A binder for this NGN domain-containing protein from Bacteroidales faces a site of mixed chemistry, where aromatic and aliphatic side chains lie among polar and charged ones. It must bury the greasy surface without stripping water from polar groups that find no new partner.

Target sequence: MKLKEERAIQSEKLSWYAVYTAPRAEKKVSERFSDVGIEHYLALQKVKRRWSDRIKEVLIPVVNGYIFVHIQDKDFEKVTKIYGAIAFVREGGRPVAIPDCQIENLRLMVEGADEPIEFSVEDFARGESVTITKGPLTGMMGELVEVKGKHKVLIRLERFGSAITTVPVSFIEKVL

Starting nanobody: EVQLVESGGGLVQAGGSLRLSCVASGINISGDQMAWYRQPPGNERDWVATILPFATLYADSVKGRFTVSRDNAKNTLYLQMNSLEPEDTATYYCWDSSEDIWGQGTLVTVSS

Co-folded model of the target and the binder:
Amino acid sequence: MKLKEERAIQSEKLSWYAVYTAPRAEKKVSERFSDVGIEHYLALQKVKRRWSDRIKEVLIPVVNGYIFVHIQDKDFEKVTKIYGAIAFVREGGRPVAIPDCQIENLRLMVEGADEPIEFSVEDFARGESVTITKGPLTGMMGELVEVKGKHKVLIRLERFGSAITTVPVSFIEKVL
Amino acid sequence: EVQLVESGGGLVQAGGSLRLSCVASGINISGDQMAWYRQPPGNERDWVATILPFATLYADSVKGRFTVSRDNAKNTLYLQMNSLEPEDTATYYCWDSSEDIWGQGTLVTVSS
Repeated sequence: MKLKEERAIQSEKLSWYAVYTAPRAEKKVSERFSDVGIEHYLALQKVKRRWSDRIKEVLIPVVNGYIFVHIQDKDFEKVTKIYGAIAFVREGGRPVAIPDCQIENLRLMVEGADEPIEFSVEDFARGESVTITKGPLTGMMGELVEVKGKHKVLIRLERFGSAITTVPVSFIEKVL
Repeated sequence: EVQLVESGGGLVQAGGSLRLSCVASGINISGDQMAWYRQPPGNERDWVATILPFATLYADSVKGRFTVSRDNAKNTLYLQMNSLEPEDTATYYCWDSSEDIWGQGTLVTVSS
């Protein structure tokens, strides 16, 4: 059977979107997305929690109440049919597409950060643009900011907030 | 000490209204993800409503009848419950994300 070329100029690209979940349901919704083949990203970090008489490492979401999905625009309804996937984050009545680079920067931070990652909805003033040139976060781009008197690197997730972690200053180069 | 304390539960007839309050102490709830859950007698704890900095979300069973809100100056989360049904009978719990903590609950009983 020969494949005929049709609608190639109308092919839809995949874009990243944020989906609200019920609280404490992020991992379960992630599993359900996997079960039905929806490409997604749940940013989990290891943190230490006090457990009665010991400290235990647990995985918690970096961005509470959200999962990111990588879908075509026509697939919005497929996502919201998944139990626990409540609604898309919208602006002007439309789901907000997230630039691929912001998701990739978040992956780099989550996978490589040695320090805890904080997520803030605070509207930070623009910091100096930097790139990370050494260590496990090499290639990440962000902004150098001051948080509570300390210098940190921030990546913005437009319309959602910012992920923030500490990186040694010697690993950072300014982008002119 | 971090605490969440719910209040405002009680007995109400079907079709009635109640407002629940959750007063936080030891944390600042501004900007947190917070939620209401409920546990019907003999059942698991179910999600009811969530408040985020820029959104409110509701379980399908309460949408249009319940409203979650927050007063940051009073460090208090609210749940306005209208058009109550016997199926809304449960212990209602407040939850806050910053410390992953729960209140002790307030009982709501809806009589037919």

Residues are numbered sequentially along each chain, not by an antibody scheme. All structures and binding changes here are computed, and none has been checked by experiment.

At the start, the nanobody's Gln33, Tyr37, Trp47, Thr50 and Trp95 gather around target Pro23. Its CDR2 covers target Tyr20, Ile86 and Val121, while its Trp95, Asp100 and Trp102 meet target Arg24. Each variant carries substitutions in the binder and is compared with the template, the best design up to that point.

## Phe54Arg and Tyr58Ala

On this prediction, Phe54Arg with Tyr58Ala in CDR2 would make binding stronger. Neither original ring holds a steady contact with the target. Arg54 donates a hydrogen bond to the backbone of target Val121 and forms a salt bridge with target Asp123, while Ala58 makes no lasting contact. The arginine is the likelier source of the gain, though the two are not tested apart. Both enter the template.

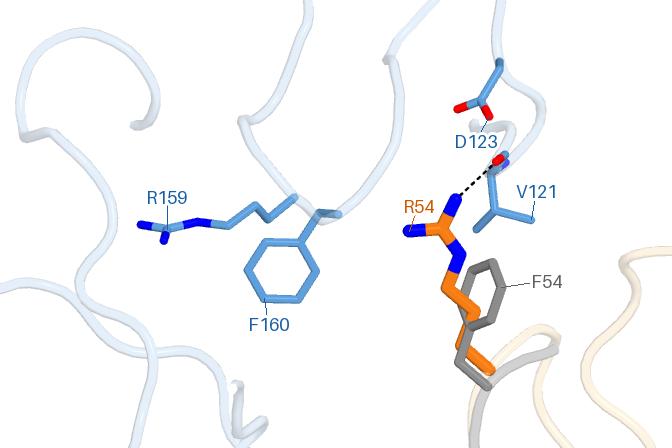
Phe54Arg near target Val121 and Asp123, with the old side chain in gray, the new one in orange and target residues in blue. In every panel, a dashed line is a polar contact in that particular model; the discussion ignores those that don't recur across predictions.

## Gln33Ser and Leu52Ile

With Gln33Ser and Leu52Ile included, the binder is expected to fall far short of the template. Gln33 in CDR1 lies against target Pro23 and Asn64, and Leu52 in CDR2 against target Tyr20. The variant cannot be placed reliably on the target. Serine's shorter reach or isoleucine's branching near the backbone could each spoil the fit.

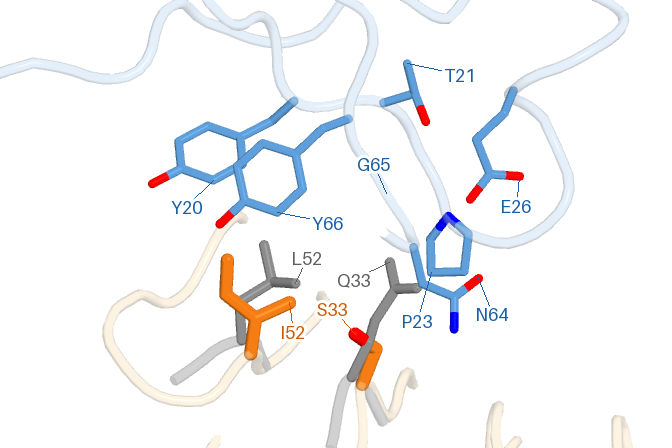
Gln33Ser and Leu52Ile with target Tyr20, Pro23 and Asn64.

## Gln33Leu

Gln33Leu in CDR1 disfavors predicted binding. Leucine still touches target Pro23 and Asn64, but framework Tyr37 no longer rests against Pro23. A branched hydrocarbon may fit this partly polar spot less well than glutamine's amide and unsettle its neighbors.

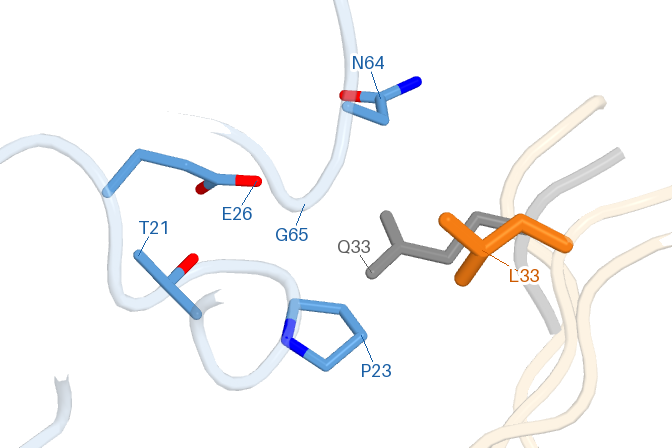
Gln33Leu beside target Pro23 and Asn64.

## Pro53Glu and Ala55Arg

Next come Pro53Glu and Ala55Arg in CDR2, and computed binding is greatly diminished. In the template, Pro53 meets target Val121 and Ala55 meets target Tyr20. The variant has no dependable bound arrangement, plausibly because large charged side chains replace compact ones against nonpolar surface.

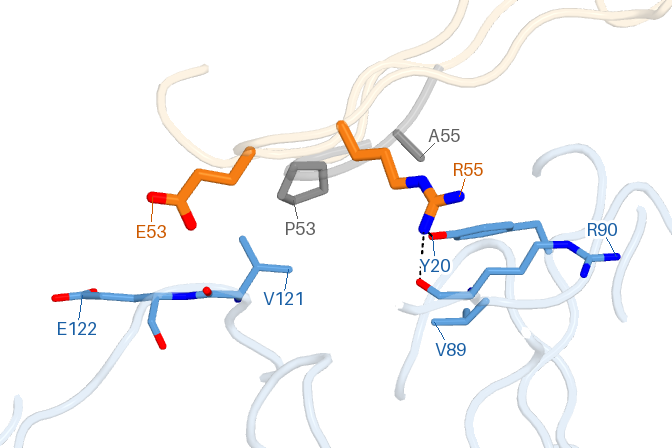
Pro53Glu and Ala55Arg near target Tyr20 and Val121.

## Pro53Gly and Arg54Trp

The Pro53Gly, Arg54Trp variant is predicted to engage the target far less strongly than the template does. Both original residues contact target Val121, and Arg54 also pairs with target Asp123. No clear binding mode emerges. Glycine may loosen a loop that proline stiffens, and tryptophan cannot form the salt bridge, but their effects cannot be separated.

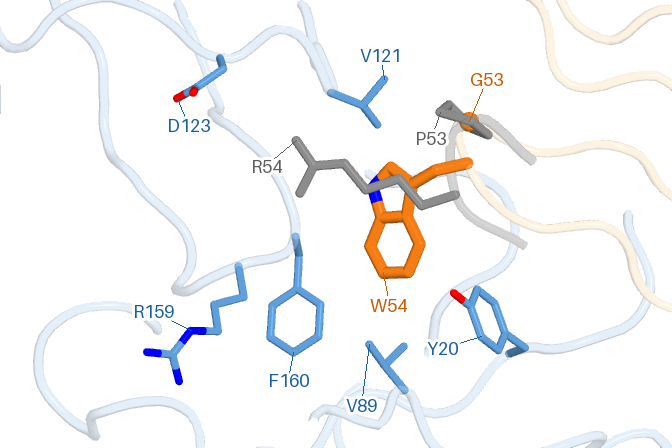
Pro53Gly and Arg54Trp near target Val121 and Asp123.

## Ser98Ala and Asp100Asn

By this calculation, Ser98Ala with Asp100Asn in CDR3 would make binding much weaker. Ser98 only grazes target Arg49, whereas Asp100 forms a salt bridge with target Arg24. The variant's position is uncertain. Asparagine keeps aspartate's size but loses its charge, making the lost ion pair the leading suspect.

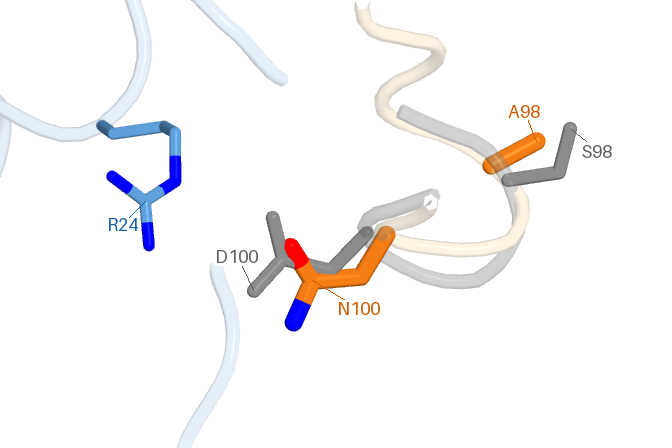
Ser98Ala and Asp100Asn, laid onto the earlier design's pose, with target Arg24.

## Leu52Phe

As long as Leu52Phe is included, the binder is predicted to underperform the template. The ring keeps leucine's contact with target Tyr20 and reaches target Gly65 and Tyr66. However, binder Gln33 loses target Asn64, and binder Trp47 loses target Ala22. The larger side chain seems to win local contacts by shifting the rest of the interface.

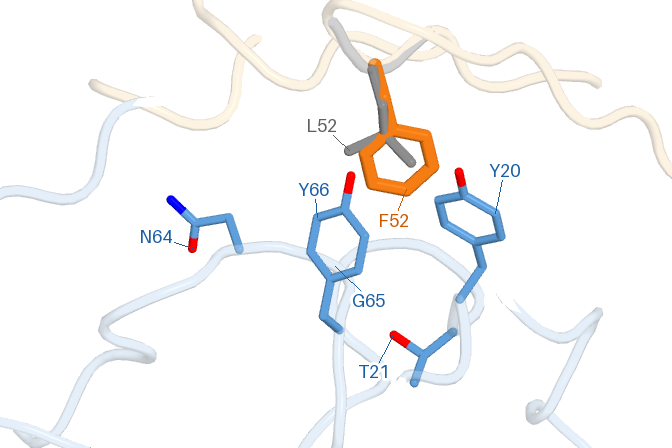
Leu52Phe among target Tyr20, Gly65 and Tyr66.

## Gly31Asn and Ser97Ala

Gly31Asn in CDR1, together with Ser97Ala in CDR3, favors binding in the model. Position 31 has no steady target contact in either form. Ser97 merely brushes target Asn64, but Ala97 settles against it, and binder Tyr37 gains contact with target Arg24. Dropping the hydroxyl may allow a closer approach, although Asn31 could contribute indirectly. Both substitutions are carried forward.

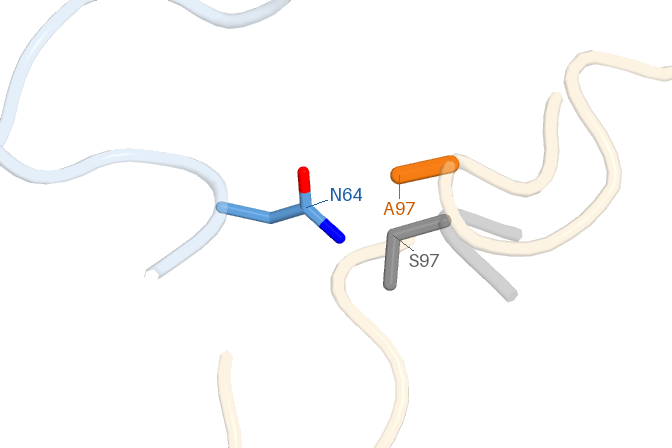
Ser97Ala beside target Asn64.

## Gln33Arg

Here Gln33Arg is examined, and predicted binding is sharply reduced. Glutamine sits against target Pro23 and Asn64, whereas the arginine variant finds no convincing placement. A long, charged side chain may be hard to accommodate so near the center of the interface.

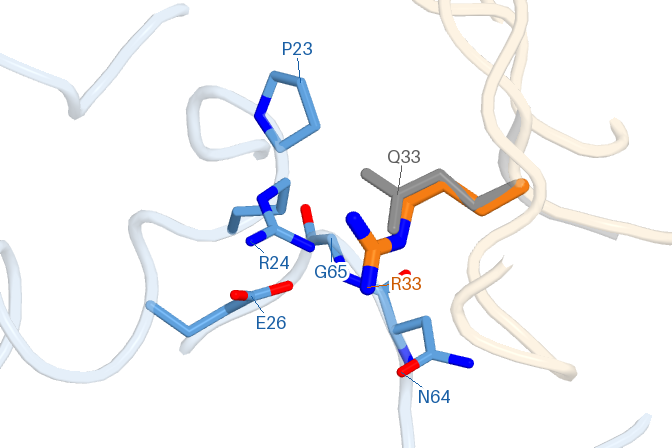
Gln33Arg, laid onto the earlier design's pose, near target Pro23, Arg24 and Asn64.

## Arg54Lys and Ser98Tyr

The Arg54Lys, Ser98Tyr variant is expected to engage the target much more weakly than the template. In this template Arg54 hydrogen bonds to the backbone of target Val121, and Ser98 skims target Arg49 and Asn64. The variant's binding mode is unresolved. Lysine may fail to reproduce arginine's hydrogen bonding, or tyrosine may crowd CDR3.

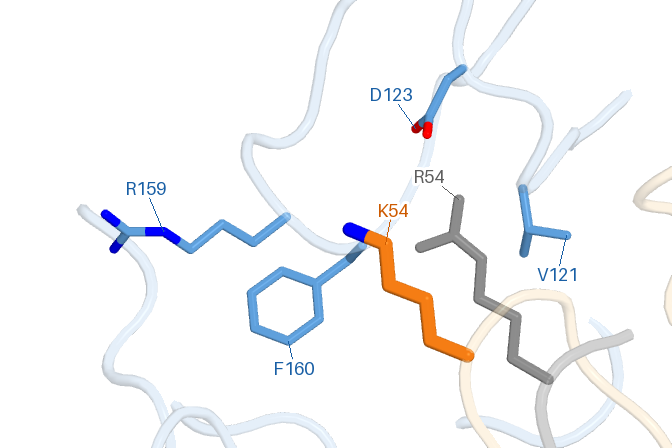
Arg54Lys near target Val121 and Asp123.

## Thr50Val

On this prediction, Thr50Val in CDR2 would make binding much stronger. Both residues lie against target Pro23 and have nearly the same shape, but valine has a methyl in place of the hydroxyl. The likely benefit is that a polar group no longer has to shed water to face proline's hydrocarbon ring. Val50 joins the template.

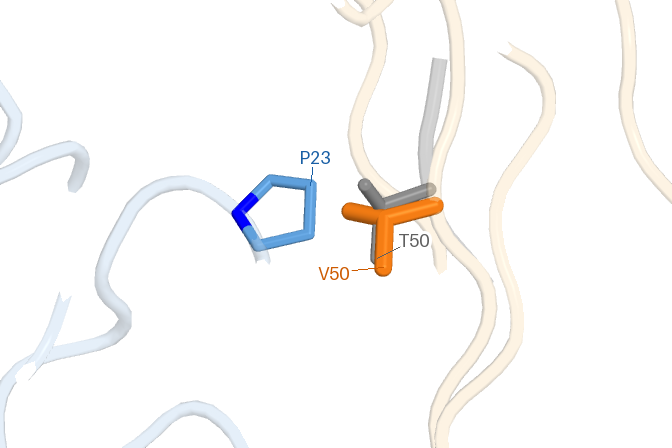
Thr50Val against target Pro23.

## Arg54Lys and Trp95Phe

Carrying Arg54Lys and Trp95Phe, the binder is predicted to trail the template badly. Arg54 now simply rests on target Val121, as does lysine. In CDR3, Phe95 keeps tryptophan's contacts with target Pro23 and Arg24, while binder Ala97 loses target Asn64. The smaller ring may support the loop less well, but the contacts do not fully explain so large a drop.

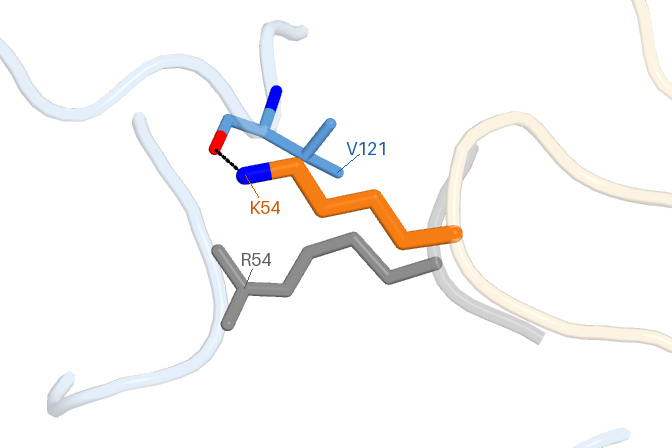
Arg54Lys beside target Val121.

## Glu99Leu

Glu99Leu in CDR3 has an essentially neutral influence on predicted binding. Glutamate makes only glancing contact with target Arg49, and leucine has no steady partner. This peripheral charge appears to contribute little, and the template keeps Glu99.

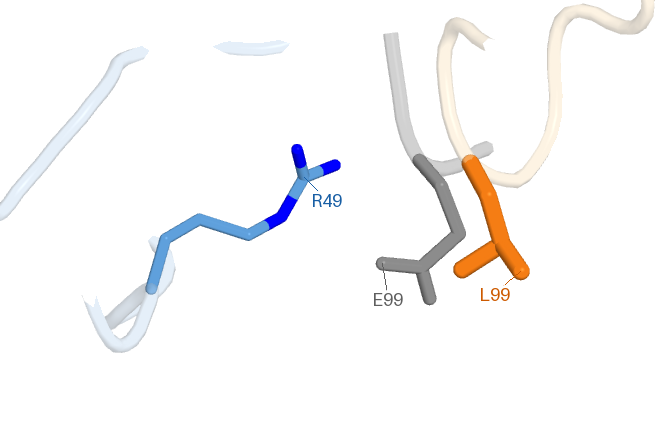
Glu99Leu near target Arg49.

## Leu52Ala and Thr56Ile

With Leu52Ala and Thr56Ile in CDR2, modelled binding is greatly diminished. Leu52 here spans target Tyr20 and Tyr66, but alanine only grazes Tyr66. Position 56 makes no steady contact either way. Binder Arg54 gains a backbone hydrogen bond to target Tyr20 and a contact with target Phe160, yet these apparently cannot make up for the lost leucine.

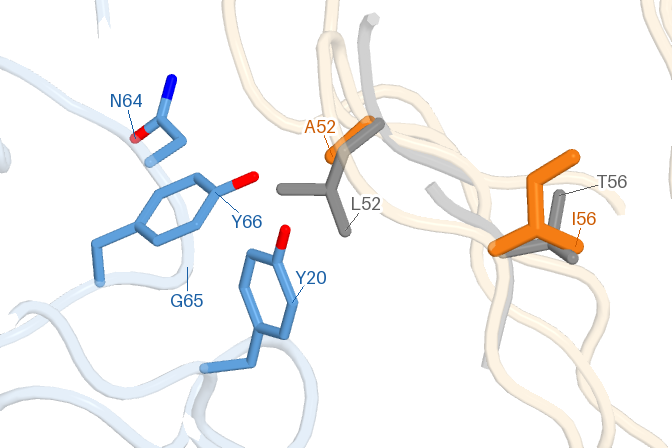
Leu52Ala and Thr56Ile with target Tyr20 and Tyr66.

## Trp95Leu and Glu99Asp

The Trp95Leu, Glu99Asp variant is computed to engage the target far less strongly than the template. Leu95 retains target Arg24 but loses Pro23, while Asp99 brushes target Arg49 as glutamate does. Binder Gln33 and Ala97 both lose target Asn64, and binder Leu52 loses target Tyr66. Since position 99 tolerates leucine, removing the broad indole is the more probable cause.

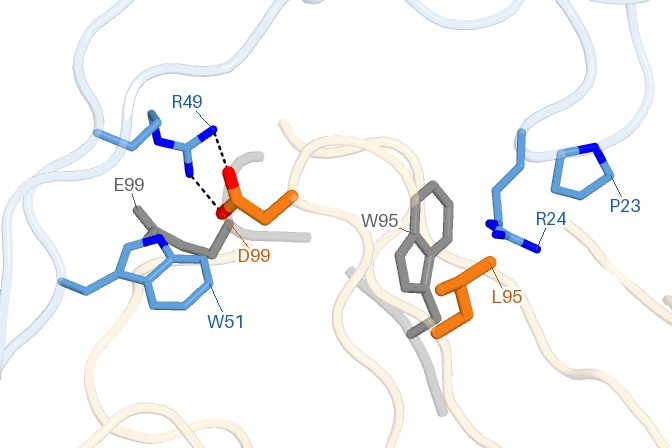
Trp95Leu and Glu99Asp with target Pro23, Arg24 and Arg49.

## Asp100Trp

According to the model, Asp100Trp would make binding much weaker. Tryptophan gives up the salt bridge with target Arg24 and leans on target Ile60 instead, while binder Trp95 loses target Pro23. Together with the earlier asparagine variant, this suggests that the negative charge matters more than added nonpolar contact.

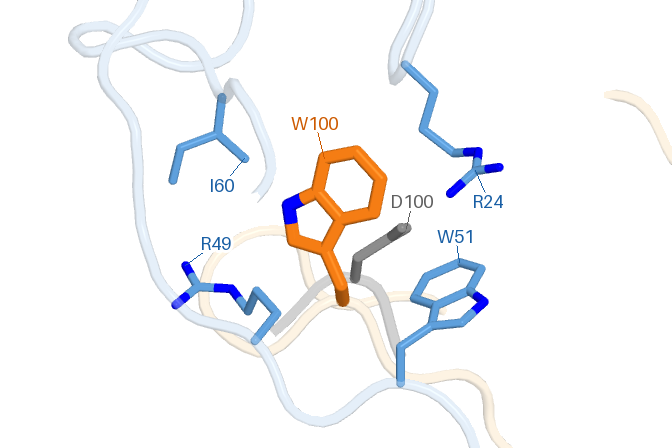
Asp100Trp with target Arg24 and Ile60.

## Trp95Gln and Ala97Phe

As long as Trp95Gln and Ala97Phe are included, the binder is expected to lag far behind the template. Trp95 covers target Pro23 and Arg24, and Ala97 sits against target Asn64. The variant has no trustworthy placement. Glutamine removes a broad ring, and phenylalanine adds bulk where a methyl fits, so either could be responsible.

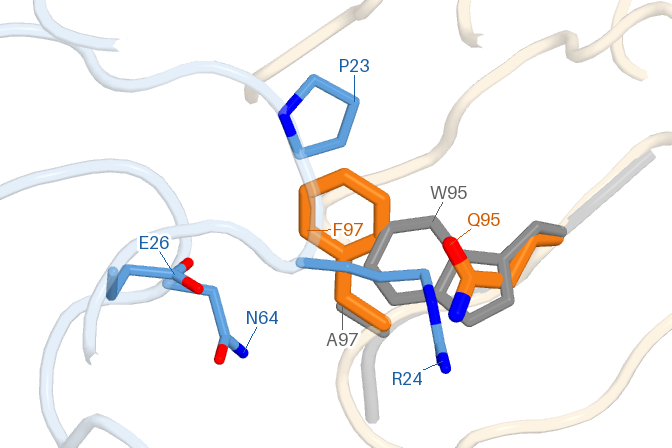
Trp95Gln and Ala97Phe, laid onto the earlier design's pose, near target Pro23, Arg24 and Asn64.

## Gln33Met and Arg54Ile

Gln33Met with Arg54Ile strongly disfavors predicted binding. Gln33 touches only target Asn64 in this template, and methionine extends to Pro23 and Gly65 as well. Ile54 keeps arginine's contact with target Val121, but binder Leu52 loses target Tyr66. Losing polar groups at either position may matter, though the contacts alone do not account for the decline.

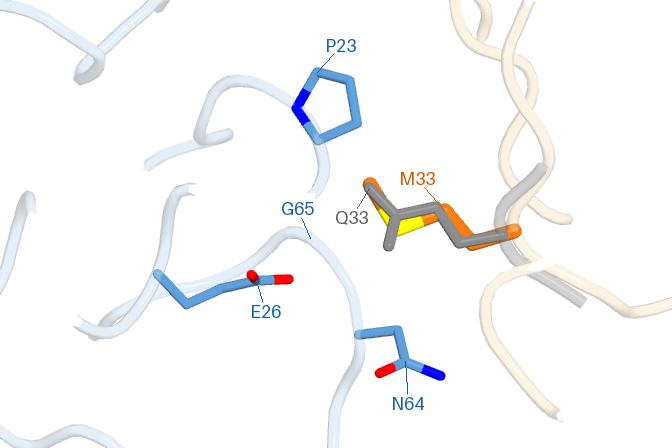
Gln33Met near target Pro23, Asn64 and Gly65.

## What the target wants

The best design carries Gly31Asn, Thr50Val, Phe54Arg, Tyr58Ala and Ser97Ala. It is predicted to bind far better than the starting nanobody, with a confidently modelled interface.

Final nanobody: EVQLVESGGGLVQAGGSLRLSCVASGINISNDQMAWYRQPPGNERDWVAVILPRATLAADSVKGRFTVSRDNAKNTLYLQMNSLEPEDTATYYCWDASEDIWGQGTLVTVSS

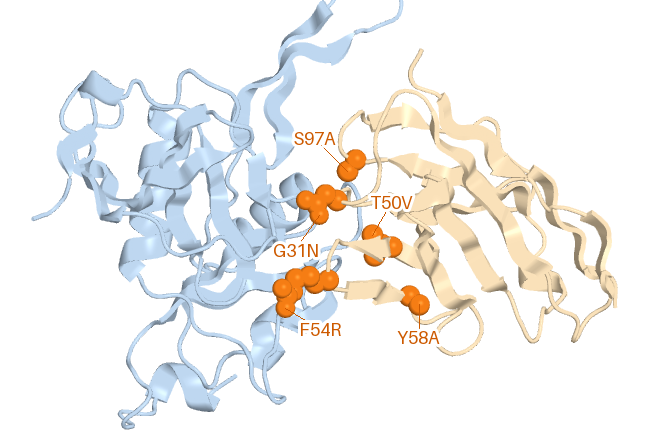
The final complex, with the target in pale blue, the binder in pale orange and side chains that differ from the start as orange spheres.

The predictions favor a close nonpolar enclosure for target Pro23, formed by binder Ala35, Tyr37, Trp47, Val50 and Trp95, with Tyr37 also hydrogen bonding to its backbone. Valine in place of threonine at position 50 is the clearest single gain. Target Arg24 is best served by a negative charge at binder position 100, with Tyr37, Trp95 and Trp102 alongside.

In CDR2, the models prefer a medium aliphatic side chain, Leu52, against target Tyr20 and Tyr66, with Ala55 and Leu57 also covering Tyr20. Binder Pro53 and Arg54 meet target Val121, although arginine's early salt bridge does not persist. Target Asn64 suits binder Gln33 and the small Ala97, while binder position 99 seems permissive.

The predictions argue against leucine or arginine at binder position 33, phenylalanine at 52 and tryptophan at 100. Variants that replace Pro53, Arg54 or Trp95 all fare much worse, though each carries a second substitution. Throughout, matching shape and polarity is favored over simply touching more of the target.